# Fitting a nanobody to a JAB domain

How do you grip a surface that mixes oily side chains with charges of both signs? This site, on a JAB domain-containing protein from Rhizobiaceae, asks a binder to cover the former while accommodating the latter. In what follows, structures and binding outcomes are computed, not measured.

The target: MDNIVLEWQPAKFVLIHLDCLKKMSRYTRGSERDREAGGIFLGNYRGLHTEITAITEPLPLDRRGRFVFDRNDPGHHQAARSAWTRSGRTTTFTGEWHTHPEDVPFPSSVDLGTWAELVKKSVDPLTFIILGWRSNWYGVGHGGRIYPARPVS

The starting nanobody: QVQLQESGGGSVQPGGSLTLSCAASGYTFSLYNPGWFRQAPGKENEGVAAIQAVDGSTTYADSVKGRFTISRDNAKDTVYLRMNSLKPEDTAIYYCASWRRRRGSGGTEVYWGQGTQVTVSS

Numbering is sequential along each chain. Each variant is compared with the parent sequence, the best design so far.

## Around the target's L61 and P74

Q: What does A to Y at position 50 do to predicted binding?

A: It weakens it greatly. The binder's A50, in CDR2, rests against the target's L61, and tyrosine leaves no reliable pose. The ring probably needs more room than this spot offers.

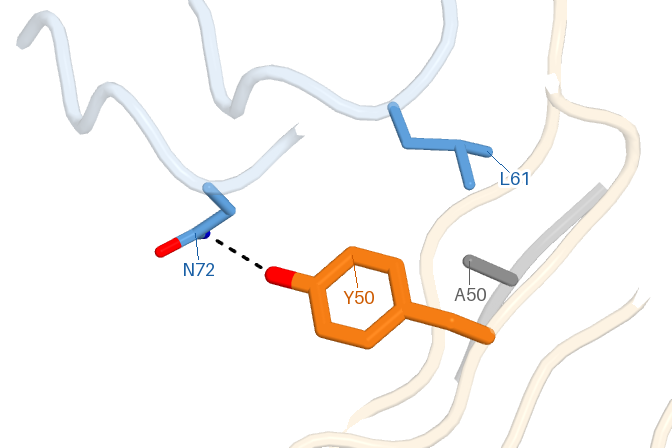
A to Y at position 50 near L61 and N72, with old side chains gray, new ones orange and target residues blue. Throughout, dashed lines are the polar contacts of just the one model drawn; the discussion ignores those that don't recur across predictions.

Q: Up, down or flat: how does W to V at position 99 affect modelled binding?

A: Sharply down. In CDR3, W99 covers the target's L61 and P74 and hydrogen-bonds to its N72 backbone. Valine has neither that reach nor a side-chain donor, which may be why no convincing complex emerges.

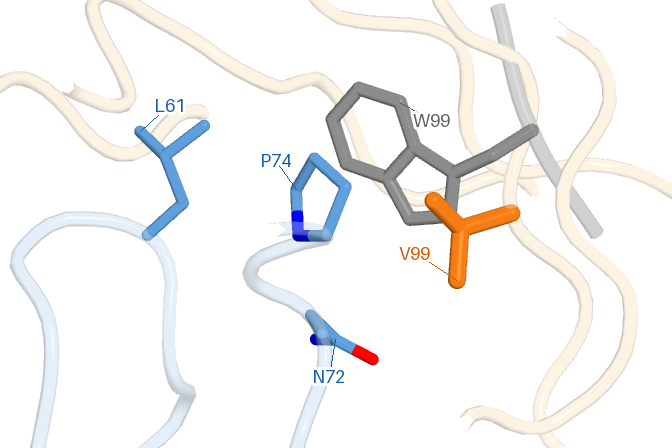
W to V at position 99 near L61, N72 and P74.

## CDR3 and the target's H77 helix

Q: True or false: R to T at position 101, with T to K at position 108, costs predicted binding.

A: True, and heavily. R101 sits near the target's like-charged R71, and T108 leans on its H77. The variant has no dependable pose. Lysine may clash electrostatically with the target's R81, but either mutation could be responsible.

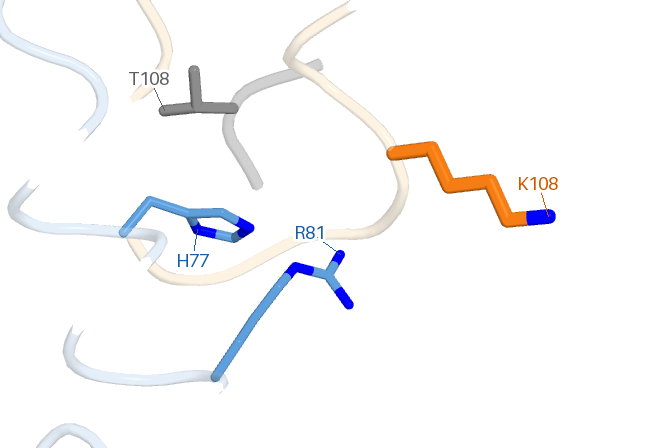
T to K at position 108 near H77 and R81, overlaid on the parent's pose.

Q: What are R to N at position 101 and G to D at position 107 likely to do?

A: Likely enhance binding. N101 removes the positive charge near the target's R71 and just brushes N72. Where glycine grazed the target's H77, D107 forms a salt bridge with R81. Either could outweigh the loss of W99's hydrogen bond, and both carry forward.

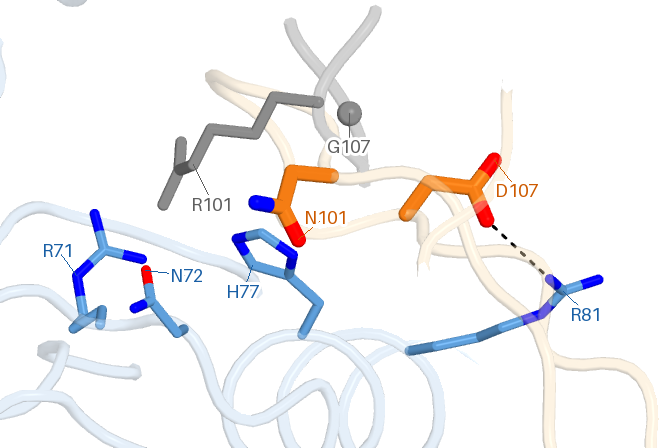
R to N at position 101 and G to D at position 107 near R71, N72, H77 and R81.

Q: Does G to F at position 106 make a better predicted binder?

A: Yes. Glycine only skims the target's H77, A80 and R81, whereas phenylalanine nestles against I40, H77, A80 and F93, plausibly burying a largely hydrophobic patch. The binder's T108 backbone also gains a hydrogen bond to H77. F106 joins the parent sequence.

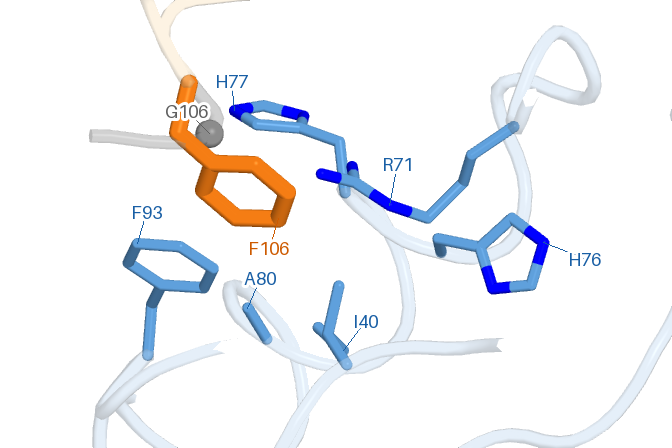
G to F at position 106 near I40, H77, A80 and F93, with the parent overlaid on the new pose.

## Across CDR2 and CDR3

Q: What do T to P at position 59 and T to G at position 108 do to predicted binding?

A: They weaken it. Proline keeps threonine's contact with the target's L61, but the binder's A50 loses its own. Position 108's backbone hydrogen bond moves from the target's H77 to R81, which also pairs with the binder's E109. These new contacts seem not to compensate.

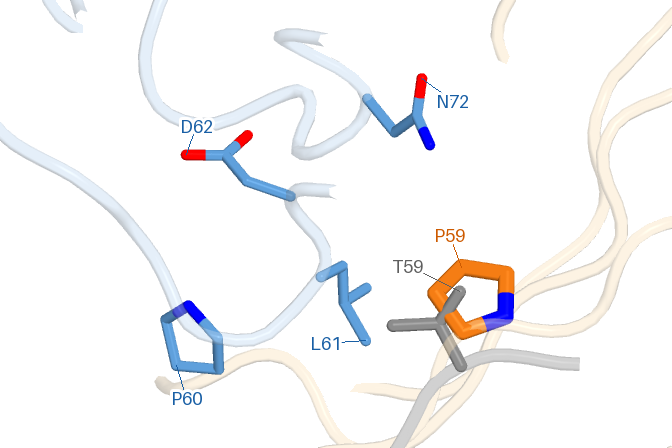
T to P at position 59 near P60, L61, D62 and N72.

Q: Up, down or flat for modelled binding: N to R at position 101, with S to H at position 105?

A: Up. Where asparagine grazed the target's N72, the returning arginine forms a salt bridge with D70 and hydrogen-bonds to the R71 backbone. Unlike at the start, it has an acidic partner. H105 turns serine's light touch on the target's K121 into packing, and D107 settles against H77. Both mutations carry forward, sharing the credit.

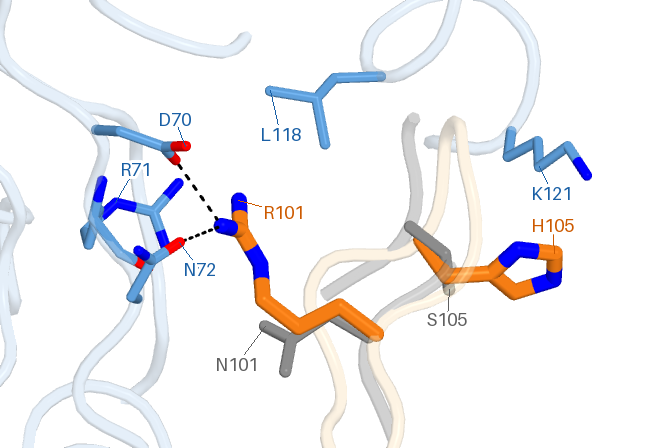
N to R at position 101 and S to H at position 105 near D70, R71 and K121.

Q: True or false: R to E at position 101, with G to T at position 104, costs predicted binding.

A: True, by a wide margin. Glutamate gives up arginine's bonds to the target's D70 and R71, and D70 probably repels it. T104 presses on the target's K121, which glycine only skimmed, while H105 loses K121 and F106 loses I40 and H77.

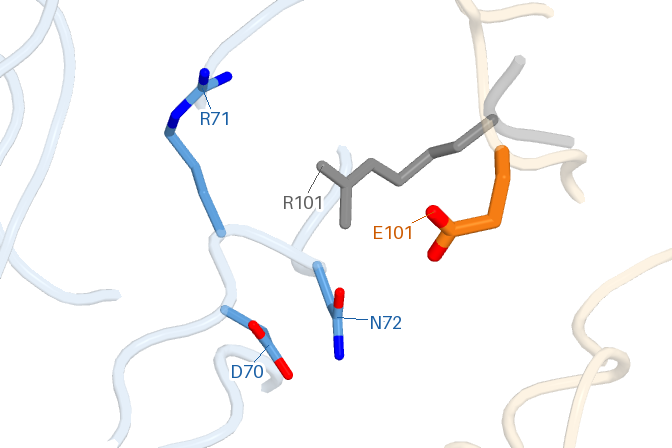
R to E at position 101 near D70, R71 and N72.

Q: What are D to L at position 107 and V to I at position 110 likely to do?

A: Likely diminish binding. Position 107 still meets the target's H77, position 110 still meets P74, and F106 even adds R71. The contacts don't explain the decline.

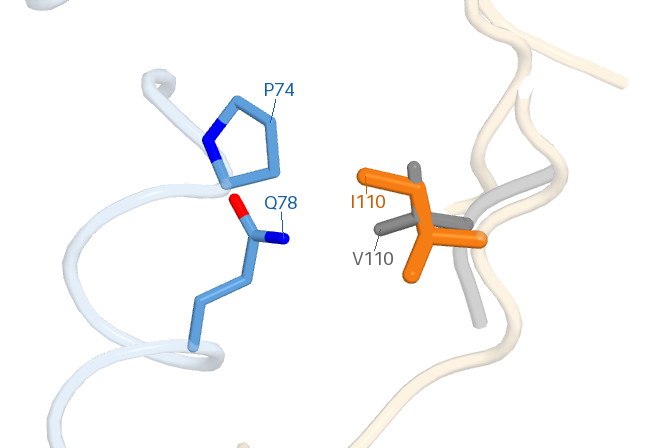
V to I at position 110 near P74 and Q78.

## Aromatic contacts and their neighbors

Q: Does F to G at position 106 make a better predicted binder?

A: No, a much poorer one. The ring's packing against the target's I40, H77, A80 and F93 shrinks to a brush with H77. W99 also loses L61, R101 its bond to R71, and D107 its hold on H77, suggesting that F106 steadies the whole loop.

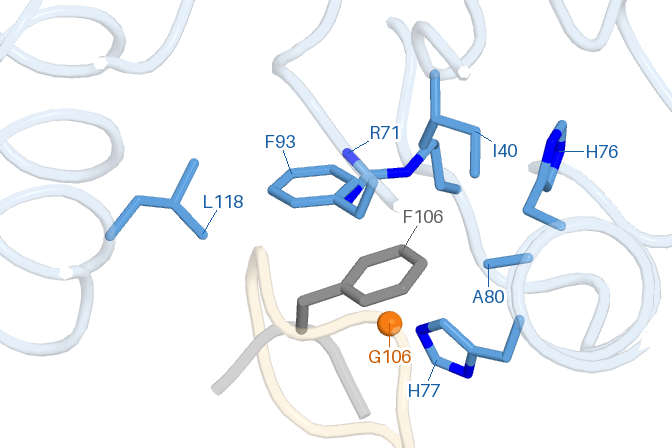
F to G at position 106 near I40, H77, A80 and F93.

Q: What does W to L at position 99 do to predicted binding?

A: It weakens it greatly. Leucine still covers the target's L61 and P74 but cannot hydrogen-bond to N72. New polar contacts appear elsewhere, yet R101 loses the target's D70, H105 loses K121 and T108 stops packing on H77. Hydrophobicity alone appears insufficient here.

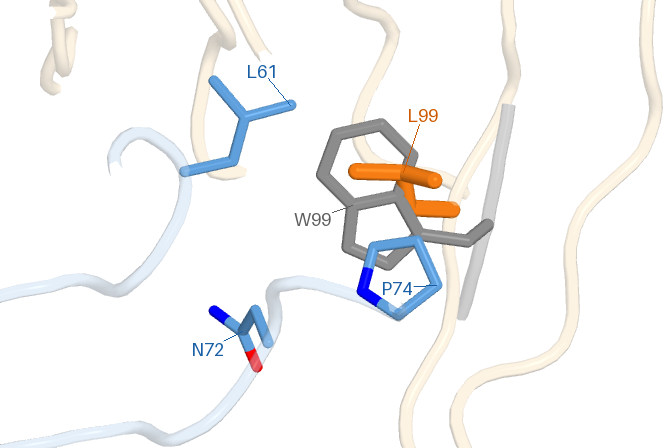
W to L at position 99 near L61, N72 and P74, with the parent overlaid on the new pose.

Q: Up, down or flat for modelled binding: Q to R at position 52, with G to M at position 104?

A: Far down. CDR2's Q52 lightly touches the target's N72, whereas arginine approaches the like-charged R63. M104 packs against the target's K121, but F106 slips off I40 and H77, and D107 off H77. Repulsion, loop distortion or both may be at work.

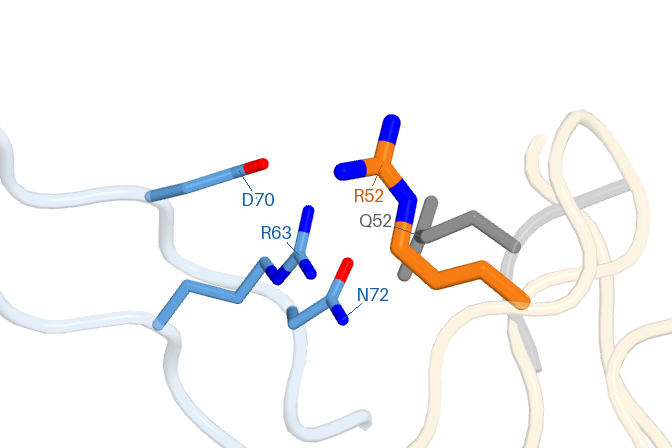
Q to R at position 52 near R63, D70 and N72.

Q: True or false: F to S at position 106, with D to G at position 107, costs predicted binding.

A: True, severely. Both positions go from packing on the target's H77 to grazing it, and position 106 leaves the hydrophobic patch. W99 loses L61 and R101 its bond to R71. This echoes glycine at 106, so the missing ring is the likely culprit.

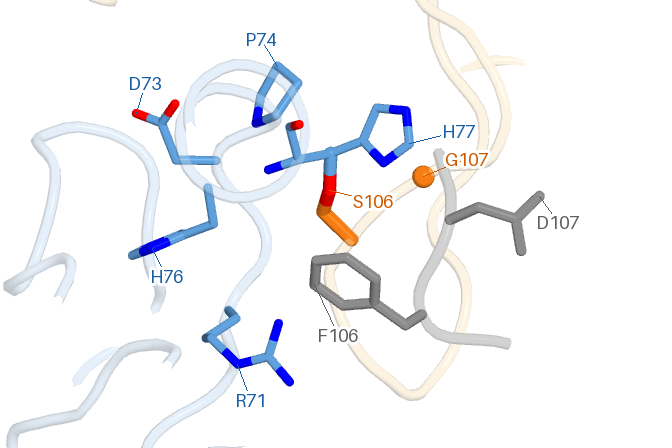
F to S at position 106 and D to G at position 107 near R71, H76 and H77, with the parent overlaid on the new pose.

Q: What are G to D at position 104 and D to S at position 107 likely to do?

A: Likely diminish binding a great deal. Like glycine, D104 only skims the target's L118 and K121, and S107 loosens aspartate's contact with H77. H105 loses K121, and F106 loses I40 and H77. Every replacement of G104 has brought these same losses, hinting that the loop needs glycine's flexibility, though none was tested alone.

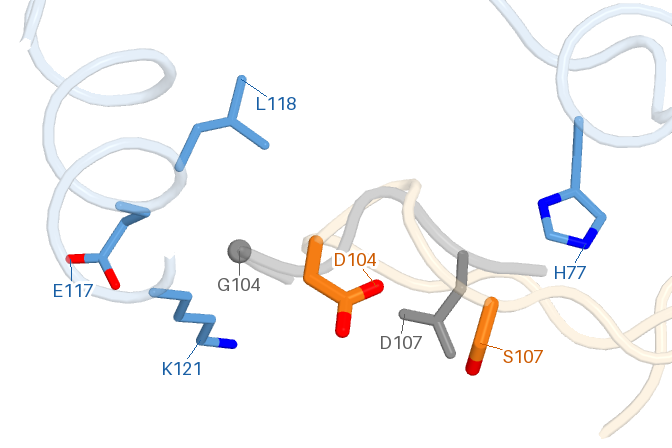
G to D at position 104 and D to S at position 107 near H77, L118 and K121.

## Beside the target's N72 and P74

Q: Does D to L at position 107, with T to M at position 108, make a better predicted binder?

A: No, it is on par, and the parent sequence stays. Both positions keep their contacts with the target's H77. M108 reaches P74 as V110 lets go of it, perhaps an even trade. R103 pairs with the target's E117 and F106 meets R71, without net benefit.

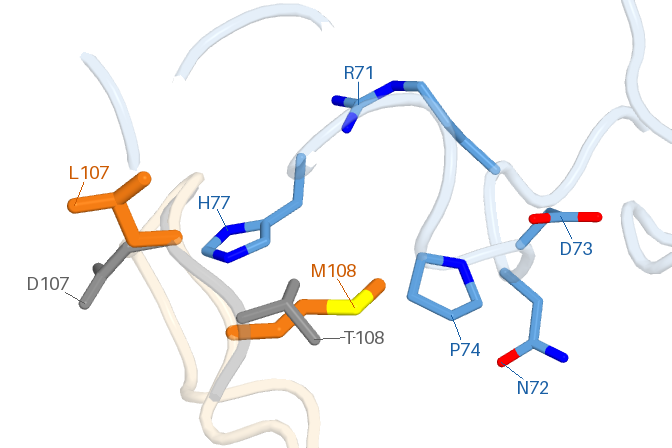
D to L at position 107 and T to M at position 108 near P74 and H77.

Q: What do D to G at position 55 and T to I at position 59 do to predicted binding?

A: They strengthen it, and both are kept. In CDR2, neither D55 nor G55 holds a lasting target contact here. I59 retains threonine's packing on the target's L61 and extends to N72. Extra nonpolar contact is a plausible reason, though glycine may contribute.

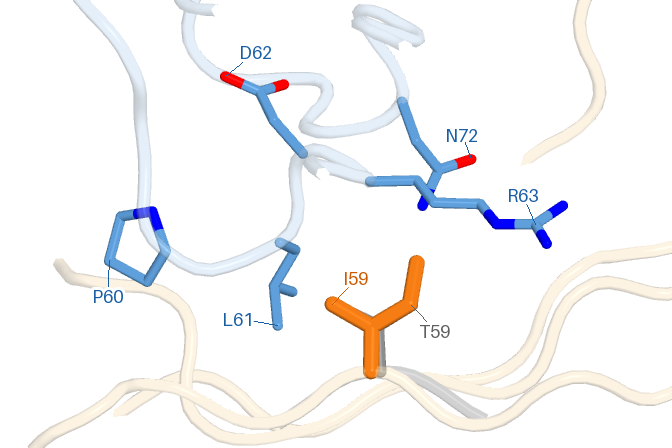
T to I at position 59 near L61, R63 and N72.

## What the target wants

This last variant is the best overall, with a confidently modelled interface and far better predicted binding than the start.

Its sequence: QVQLQESGGGSVQPGGSLTLSCAASGYTFSLYNPGWFRQAPGKENEGVAAIQAVGGSTIYADSVKGRFTISRDNAKDTVYLRMNSLKPEDTAIYYCASWRRRRGHFDTEVYWGQGTQVTVSS

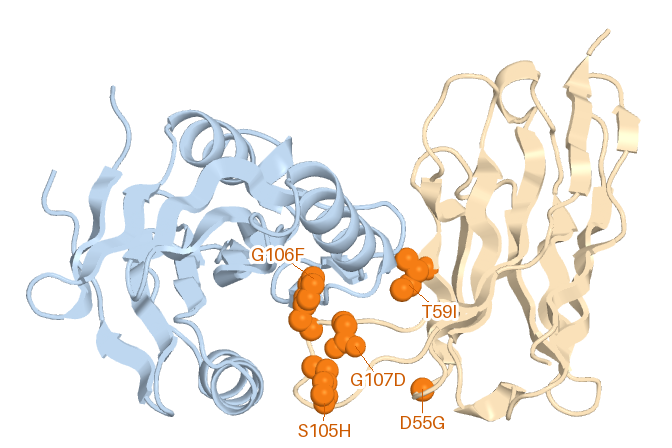
The final complex, with the target pale blue, the binder pale orange and side chains that differ from the start as orange spheres.

The predictions favor aromatic anchors in the binder's CDR3: F106 on the target's I40, H77, A80 and F93, and W99 covering P74 while hydrogen-bonding to the N72 backbone. Around the target's L61, the preferred design combines F37 with a small A50 and a nonpolar I59.

Paired mutations give more tentative support to R101 opposite the target's D70, H105 against K121, and glycine at 104. Positions 107 and 108 look more forgiving, with aspartate and threonine or leucine and methionine lying along the target's H77.

Above all, the predictions argue against shrinking either anchor or putting a bulky ring at 50. They also suggest avoiding an acid at 101, which faces the target's D70, and a positive charge at 52 or 108, near its arginines.